Reading side-chain swaps in a minibinder for TsaE

The target is the tRNA threonylcarbamoyladenosine biosynthesis protein TsaE from Snodgrassella: MPASKIREFFLAGENNTLQLSKRFAQHISSPLIIWLEGDLGAGKTTFTRGLLNALGYNGAVKSPTYNIVETYSFNGFNLNHFDLYRFQSPEEWLDAGLDELITADSINLIEWPQLGGDLAPPADIILNITISSSGRTVQINAVTAHGINILNKIIE

The starting design is a helical minibinder of 93 residues: SEEEEEKLKEEAENILDALDEFESELNELKDVMPDNEELQALIEVFKELTEVLKELVKEALEEGNKEAQDAAFDAFLTLMKEFEAESRAIIAQ

Here is the predicted structure of the unmutated complex.
Amino acid sequence: MPASKIREFFLAGENNTLQLSKRFAQHISSPLIIWLEGDLGAGKTTFTRGLLNALGYNGAVKSPTYNIVETYSFNGFNLNHFDLYRFQSPEEWLDAGLDELITADSINLIEWPQLGGDLAPPADIILNITISSSGRTVQINAVTAHGINILNKIIE
Amino acid sequence: SEEEEEKLKEEAENILDALDEFESELNELKDVMPDNEELQALIEVFKELTEVLKELVKEALEEGNKEAQDAAFDAFLTLMKEFEAESRAIIAQ
């Protein structure tokens, strides 16, 4: 098992979050599992909108809280944005057929992944955004070889 | 000093932006689970507390009171954790 790699960045404002999203867009490739962690209000939605925009999506970015997942199509891959916040139990992952969306051609962003328990797919990258009085701190924990390769490109 | 006043203002603006984003997420949750009366009541309480914290941050900034501003931010962090725990307990029922 490759060792994980962790880096922290300070995000002074929304523009810094969007710049990080742009760096991700430049280097991510399918298949990919990203866990988006952080409190309500931490900036997970801002990161996601920035990522979709940087990948070329210019339409409305819908919150996945109601539908559990929103899917966006690009040349050569889909991006699936999941939000498990309203799960009553982890079994809902399978009951809703969400496992079927995880394919070789998918990039998957999962908010509140812990609510899927062992049924949610394991992460390549864990992104944890925390609030401070002066901005946000993002910790990027790259867990797999694929995740580590991406993180190495982001920090270059 | 002028540098200290500018830093305090920048921090207050960041805190207020986070409070606004938190309130926006509360409103979104309210809309997606409209039939859960217990959750709806919880959301309304936490929206009121969020507004109180916004006013405390604004007041602390006007007075140049960093200690009060820091205390309001610490209260906000606690508020977020409490909402998450209570809302999850309600939803998981």
């Amino acid at each position: 098992m490759p060792a994980s790699k962790i880096r922290e960045f300070f995000l002074a404002g929304e523009n810094n979050t969007l710049q990080l999203s742009k760096r991700f867009a430049q280097h991510i490739s399918s298949p990919l599992i990203i866990w988006l962690e952080g409190d309500l209000g931490a900036g997970k939605t801002t990161f996601t909108r920035g990522l979709l925009n940087a990948l070329g999506y210019n339409g409305a970015v819908k919150s996945p809280t109601y539908n559990i997942v929103e899917t966006y199509s690009f040349n050569g891959f889909n991006l699936n944005h999941f939000d498990l916040y309203r799960f009553q139990s982890p079994e809902e992952w399978l009951d809703a057929g969400l496992d079927e969306l995880i394919t070789a051609d998918s990039i998957n962003l999962i908010e509140w992944p812990q609510l899927g328990g062992d049924l949610a797919p394991p992460a390549d990258i864990i992104l944890n955004i925390t609030i401070s009085s002066s901005g946000r701190t993002v910790q990027i924990n790259a867990v797999t070889a694929h995740g580590i390769n991406i993180l190495n490109k982001i920090i270059e | 000093s002028e540098e200290e006043e500018e830093k305090l203002k920048e921090e207050a603006e960041n805190i207020l932006d986070a409070l606004d984003e938190f309130e926006s997420e509360l409103n979104e949750l309210k809309d997606v689970m409209p039939d859960n009366e217990e959750l709806q009541a919880l959301i309304e309480v936490f929206k009121e507390l969020t507004e109180v914290l916004k006013e405390l941050v604004k007041e602390a900034l006007e007075e140049g009171n960093k200690e009060a501003q820091d205390a309001a931010f610490d209260a906000f962090l606690t508020l977020m954790k409490e909402f998450e725990a209570e809302s999850r307990a309600i939803i998981a029922q």

The site on the target consists mostly of loops. One runs from Asp39 to Gly43, another carries Ser63, Thr65 and Tyr66, and a third spans Tyr85 to Gln88, with Trp112 and Leu115 nearby. The stretch from Ile131 to Arg136 completes it. The binder meets this surface mainly with its first and third helices.

Every structure described here, and every gain, loss or tie, is a computational estimate and not a measurement. Each candidate is made from the best design so far, the incumbent, and compared with it.

Q: What does D17S, in the binder's first helix, do?

A: It ranks about level with the starting design, which remains the incumbent. Neither aspartate nor serine keeps a steady contact with the target here, so the lost charge apparently matters little.

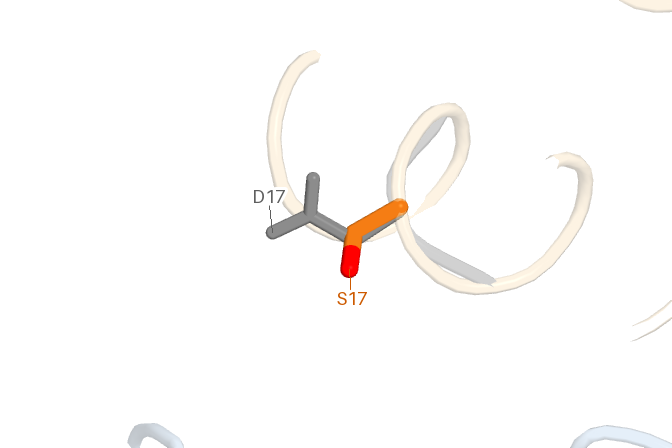
D17S, with the old side chain gray and the new one orange; target residues, blue in these close-ups, are too distant to be drawn here. Only one of the repeated predictions is pictured each time, with dashes for its possible hydrogen bonds; the text counts only contacts that most of the models share.

Q: What about E28D, farther along the same helix?

A: Predicted affinity hardly moves, and the swap is set aside. Binder Glu28 rests against target Ser63 and hydrogen bonds to it, while the shorter aspartate only brushes Ser63 and Thr65. That bond may be dispensable, or a new one from binder Glu21 to the backbone of target Gly43 may compensate.

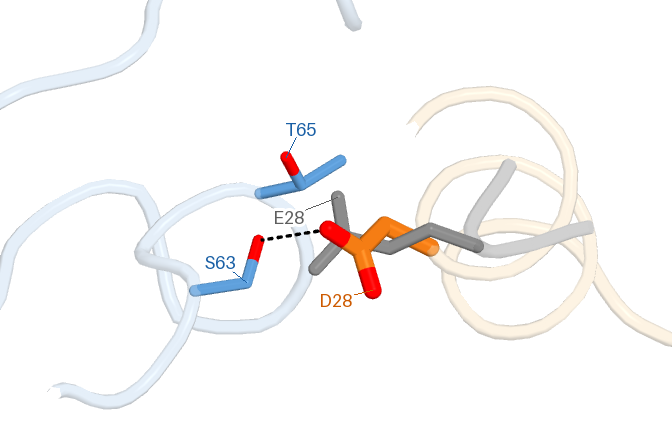
E28D beside target Ser63 and Thr65.

Q: How does A18E+V32W+Q93W fare?

A: It ranks far lower. Binder Glu18 keeps alanine's contact with target Ile131 and adds a salt bridge to Arg136. Binder Trp32 reaches target Arg86 as well as Thr65 and Tyr66. At the binder's tip, however, position 93 loses its backbone hydrogen bond to target Gln88, and binder Glu11 leaves target Ser133 and Ser134. The added bulk may shift the binder, though no single swap can be blamed.

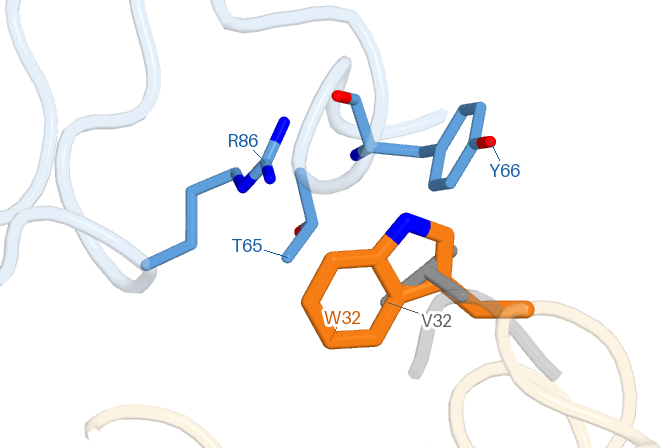
V32W with target Thr65, Tyr66 and Arg86.

Q: And E4A+A18G+V45E, spread over the first two helices?

A: This candidate is predicted to boost binding and becomes the incumbent, carrying all three swaps forward. Binder positions 4 and 45 have no steady target contact before or after. Ala18 lies against target Ile131, whereas Gly18 only grazes Gly41, Ile131 and Arg136. Binder Glu21 trades its salt bridge with target Arg136 for a hydrogen bond to the Gly43 backbone. Removing a methyl group might let the helix settle differently, but the credit belongs to the set.

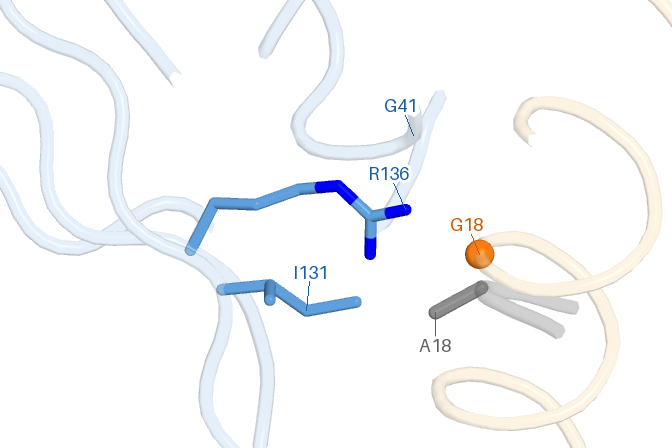
A18G near target Gly41, Ile131 and Arg136.

Q: Binder position 84 lies in the third helix. What follows from E84N?

A: Predicted affinity falls. Binder Glu84 packs against target Trp112 but sits near the like charge of Asp39. Asparagine keeps the packing and replaces that repulsion with a hydrogen bond, which looks attractive locally. Yet binder Glu21 returns from target Gly43 to Arg136, and binder Arg88 stops packing against target Tyr85. The shorter side chain may gain its bond at the expense of the wider fit.

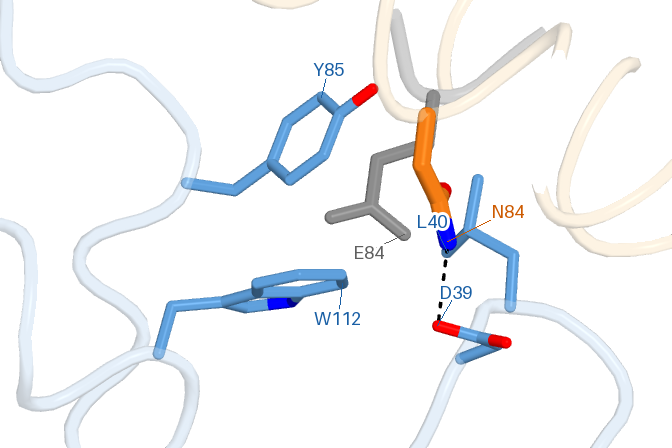
E84N among target Asp39, Leu40, Tyr85 and Trp112.

Q: One helical turn on, how is R88I received?

A: The calculation disfavors it. Binder Arg88 hydrogen bonds to the backbone of target Tyr85 and Phe87 while lying against Tyr85 and Leu115. Isoleucine finds nonpolar contact with Trp112 and Leu115, but its side chain cannot donate hydrogen bonds. Arginine's long reach and polar tip probably suit the exposed backbone of this loop.

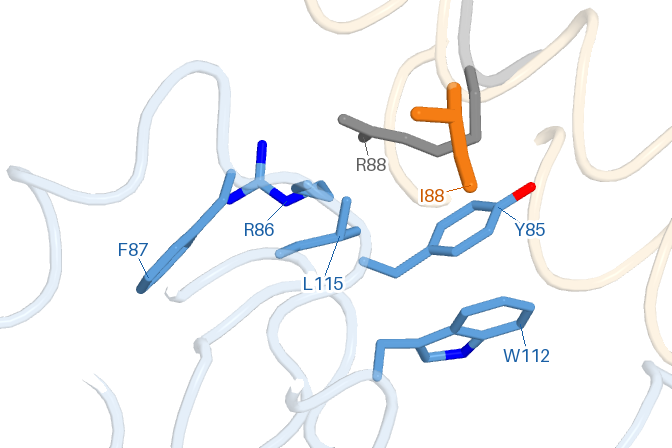
R88I with target Tyr85, Arg86, Phe87, Trp112 and Leu115.

Q: Where does E25I+F73Y+Q93L land?

A: It ranks far below the incumbent. Binder Glu25 normally packs against target Leu40 and bonds to the Gly41 backbone, binder Phe73 covers target Ile131 to Ser133, and binder Gln93 just reaches target Gln88. The candidate cannot be placed reliably on the target, so its contacts are unknown. Losing Glu25's polar group is one possible cause among several.

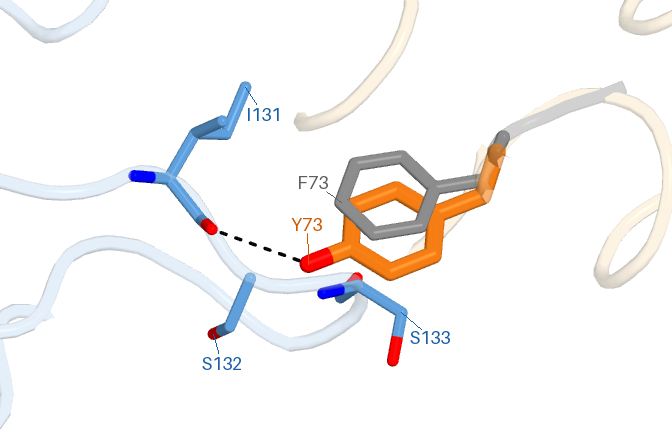
F73Y by target Ile131, Ser132 and Ser133.

Q: Returning to the first helix, what does G18N bring?

A: It is predicted to diminish binding. Where glycine hardly meets the target, binder Asn18 packs against Ile131 and hydrogen bonds to Arg136. Meanwhile, binder Glu21 and Glu28 lose their bonds to target Gly43 and Ser63, respectively. A larger side chain here may displace the helix, a reading that also fits the earlier candidate containing Glu18.

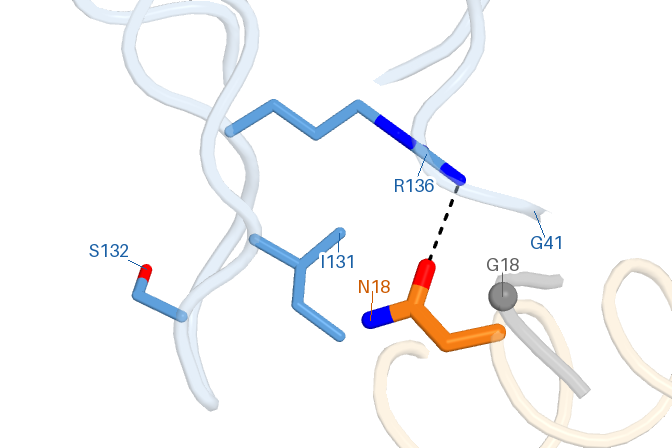
G18N amid target Gly41, Ile131, Ser132 and Arg136.

Q: Does E11D, earlier in that helix, alter the picture?

A: The ranking is essentially unchanged, so the incumbent stays. Binder Glu11 touches target Ser133, and aspartate touches both Ser133 and Ser134. Either acid seems to serve beside these small polar residues.

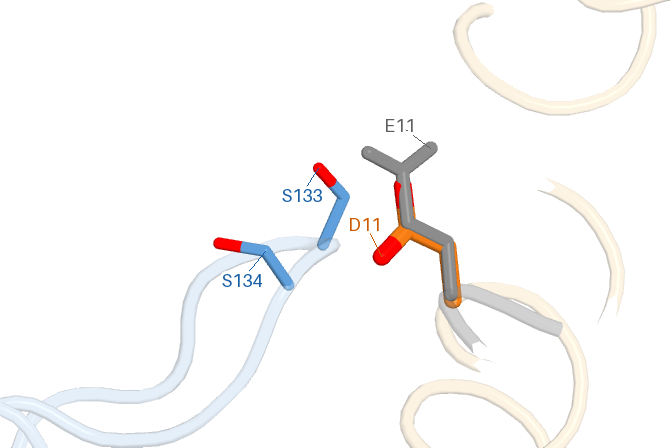
E11D next to target Ser133 and Ser134.

Q: What happens with N14Y+V32L+R88F?

A: Predicted affinity falls steeply. In the incumbent, binder Asn14 lies against target Gly135, binder Val32 against target Thr65 and Tyr66, and binder Arg88 bonds to the backbone of the target's Tyr85 loop. No trustworthy bound arrangement emerges once all three change. Phenylalanine, like isoleucine, lacks arginine's donors, but the other swaps may contribute too.

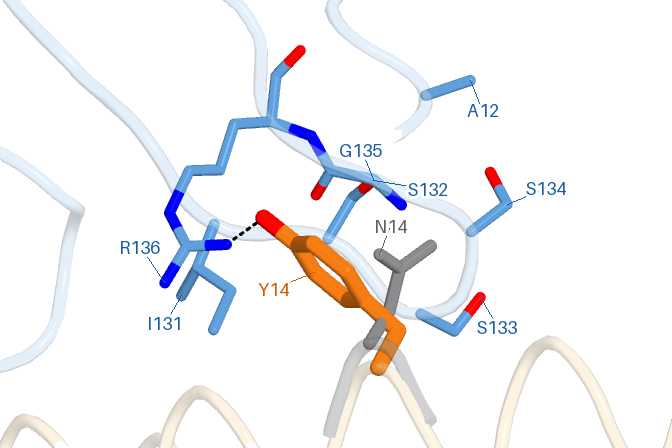
N14Y near target Ala12 and the stretch from Ile131 to Arg136.

Q: Binder position 33 sits in the loop after the first helix. What is the verdict on M33Y?

A: The calculation favors it, and Tyr33 joins the incumbent. Methionine has no steady target contact in the preceding design. Tyrosine hydrogen bonds to the backbone of target Arg86 and rests against Gln88, while neighboring binder Val32 gains contact with Arg86. A rigid ring ending in a hydroxyl plausibly provides both reach and a partner for that backbone.

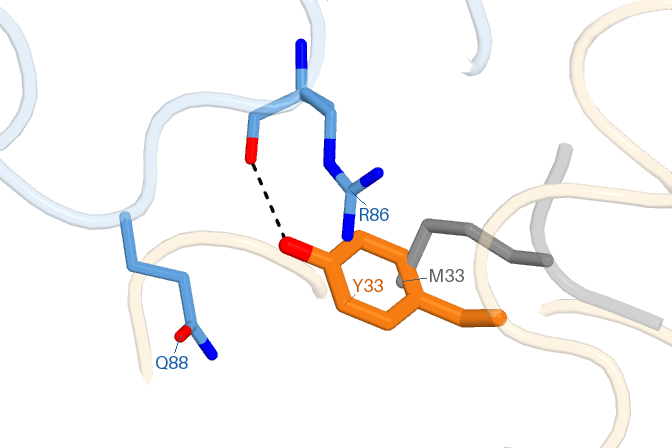
M33Y with target Arg86 and Gln88.

Q: How does E21T+F73Y+F83Y compare?

A: It is strongly disfavored by the calculation. Binder Glu21 bonds to the backbone of target Gly43 and Thr45, whereas the shorter threonine keeps only the packing against Gly41. Binder Tyr73 gains bonds to the backbone of target Ile131 and Ser133, and binder Tyr83 touches target Leu40 as phenylalanine does. Binder Tyr33 also loses its hydrogen bond. A row of backbone amides is a natural home for a carboxylate, so losing Glu21 is a plausible cause, though it is not isolated.

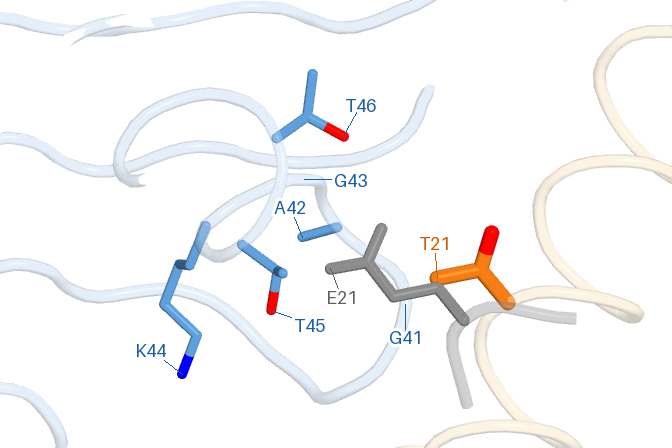
E21T beside the target segment from Gly41 to Thr46.

Q: What comes of E84D, in the third helix?

A: It ranks much lower. The charge is the same, but binder Asp84 merely skims target Tyr85 and Trp112, losing glutamate's packing against the tryptophan. The bonds from binder Tyr33 to target Arg86 and from binder Glu21 to target Thr45 also disappear. Asparagine and aspartate are both a carbon shorter than glutamate, which suggests that length matters here.

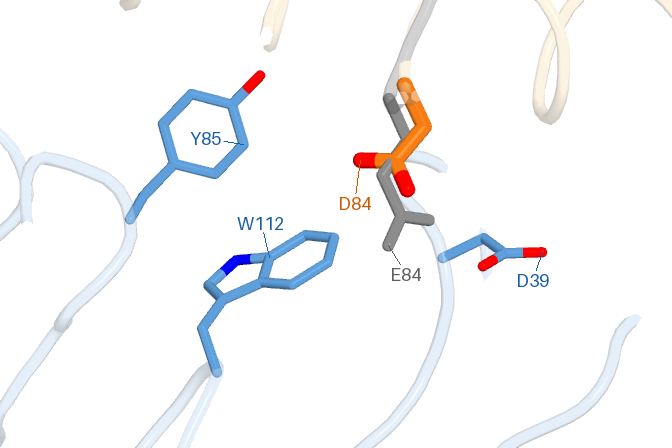
E84D near target Asp39, Tyr85 and Trp112.

Q: What is the effect of E55A, in the second helix?

A: The calculation is indifferent, and the swap is not kept. Neither residue at binder position 55 has a steady target contact, which fits the tie.

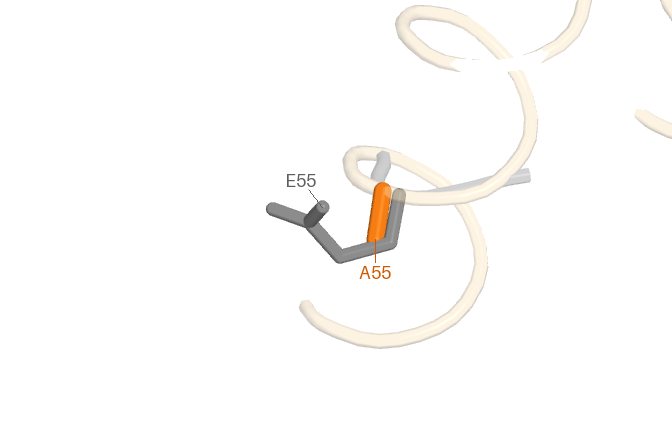
E55A, with no target residue near enough to be drawn.

Q: And I15V, back in the first helix?

A: Predicted binding holds about steady, leaving the incumbent in place. Binder Ile15 packs against target Ser133, which the smaller valine scarcely reaches. That contact appears to contribute little.

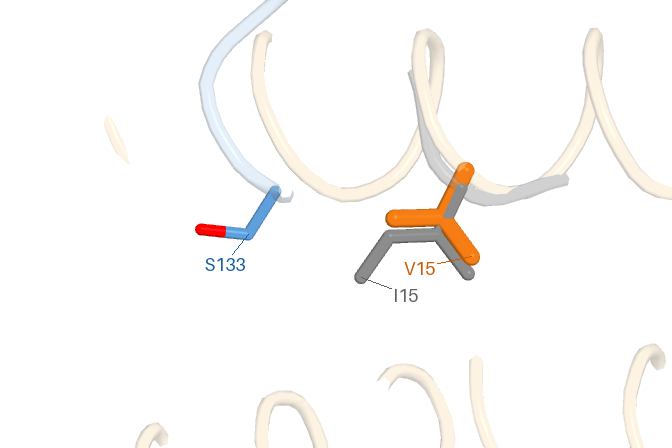
I15V beside target Ser133.

Q: What does M80Q do in the third helix?

A: Predicted affinity rises, and this candidate takes over as incumbent. Binder Met80 packs against target Asp39 and Ile131. Glutamine gives up Ile131 but keeps Asp39 and hydrogen bonds to the Leu40 backbone. Binder Glu84 now also packs against target Asp39 and Leu40 and bonds to the latter's backbone. An amide of about methionine's length seems better matched to this loop's polar groups.

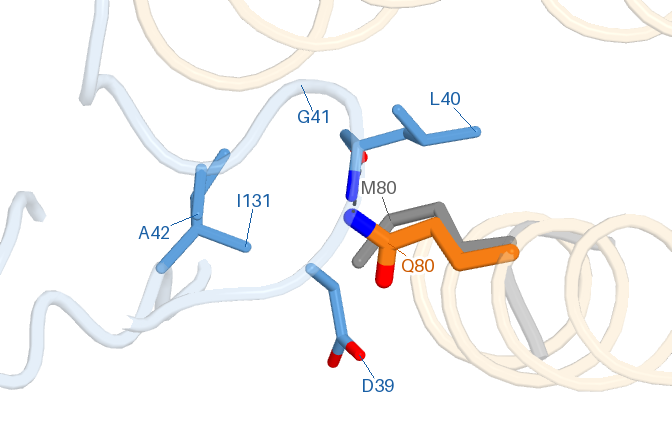
M80Q with target Asp39 to Ala42 and Ile131.

Q: At the same position, how does Q80H do?

A: It is predicted to diminish binding sharply. Binder His80 packs against target Asp39 and hydrogen bonds to it, but the bond to the Leu40 backbone is gone. Methionine also lacks that bond, so its loss may not explain the whole drop. The stiff ring may fit less well than either flexible chain.

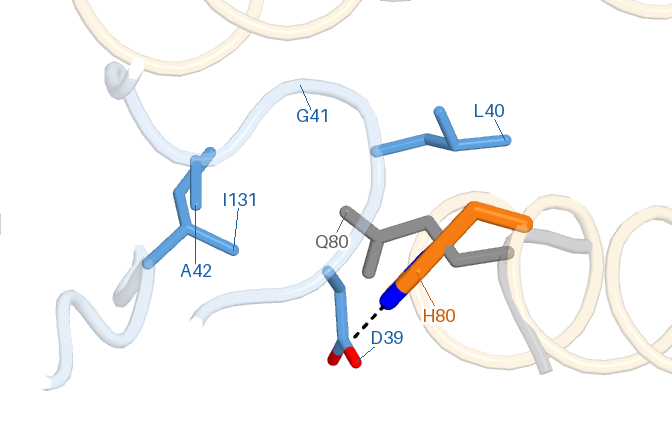
Q80H with target Asp39 to Ala42 and Ile131.

Q: What results from I15E+F22P+Q80I?

A: The candidate ranks far lower. Binder Glu15 adds target Ser134 to the existing Ser133 contact. Binder Pro22 touches target Gly41 in place of phenylalanine's Leu40, and binder Ile80 keeps Asp39 but loses the bond to Leu40. Binder Asn14 also loses its bonds to the backbone of target Ser132 and Ser133. Proline may distort the helix, although the swaps' effects cannot be separated.

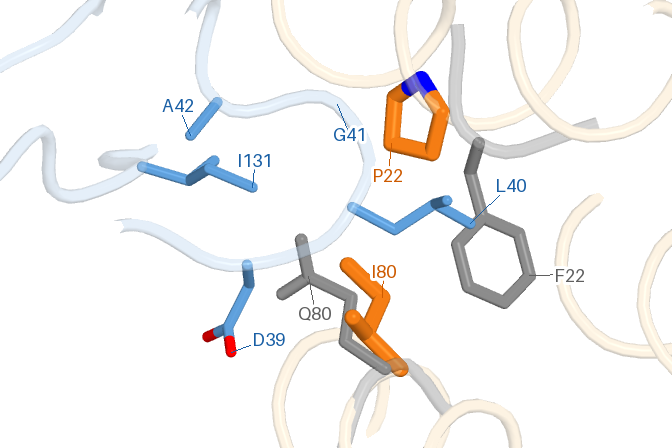
Q80I and F22P near target Asp39 to Ala42 and Ile131.

The best design overall carries E4A+A18G+V45E+M33Y+M80Q. It ranks far higher than the start, and its interface is predicted with confidence.

Its sequence is: SEEAEEKLKEEAENILDGLDEFESELNELKDVYPDNEELQALIEEFKELTEVLKELVKEALEEGNKEAQDAAFDAFLTLQKEFEAESRAIIAQ

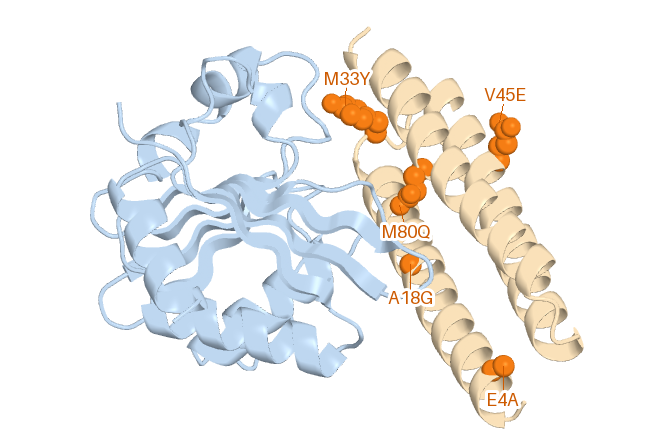
The whole final complex, with the target pale blue, the binder pale orange and side chains that differ from the start as orange spheres.

Against this target, the predictions favor side chains that reach exposed loop backbone. At the target's Asp39 to Gly43 loop, that means a flexible glutamine at binder position 80 and a full-length glutamate at 84, despite the nearby like charge. At the target's Tyr85 to Gln88 loop, it means tyrosine at binder position 33 and arginine at 88. Binder position 18 appears best kept small.

Other modelled contacts are less directly tested. Binder Glu21 and Glu25 bond to the backbone of target Gly43 and Gly41, and binder Asn14 to that of Ser132 and Ser133. Binder Phe22 and Phe83 cover target Leu40, and binder Phe73 covers Ile131 to Ser133. These positions change only within strongly disfavored combinations, so keeping them is the cautious choice. Binder positions 11, 15, 17, 28 and 55 tolerate the swaps tried.

The predictions argue against shortening binder Glu84, making position 88 nonpolar, placing histidine at 80 or enlarging 18 to asparagine. They also discourage judging a swap by one new hydrogen bond, since several lower-ranked candidates gain a bond while giving up others.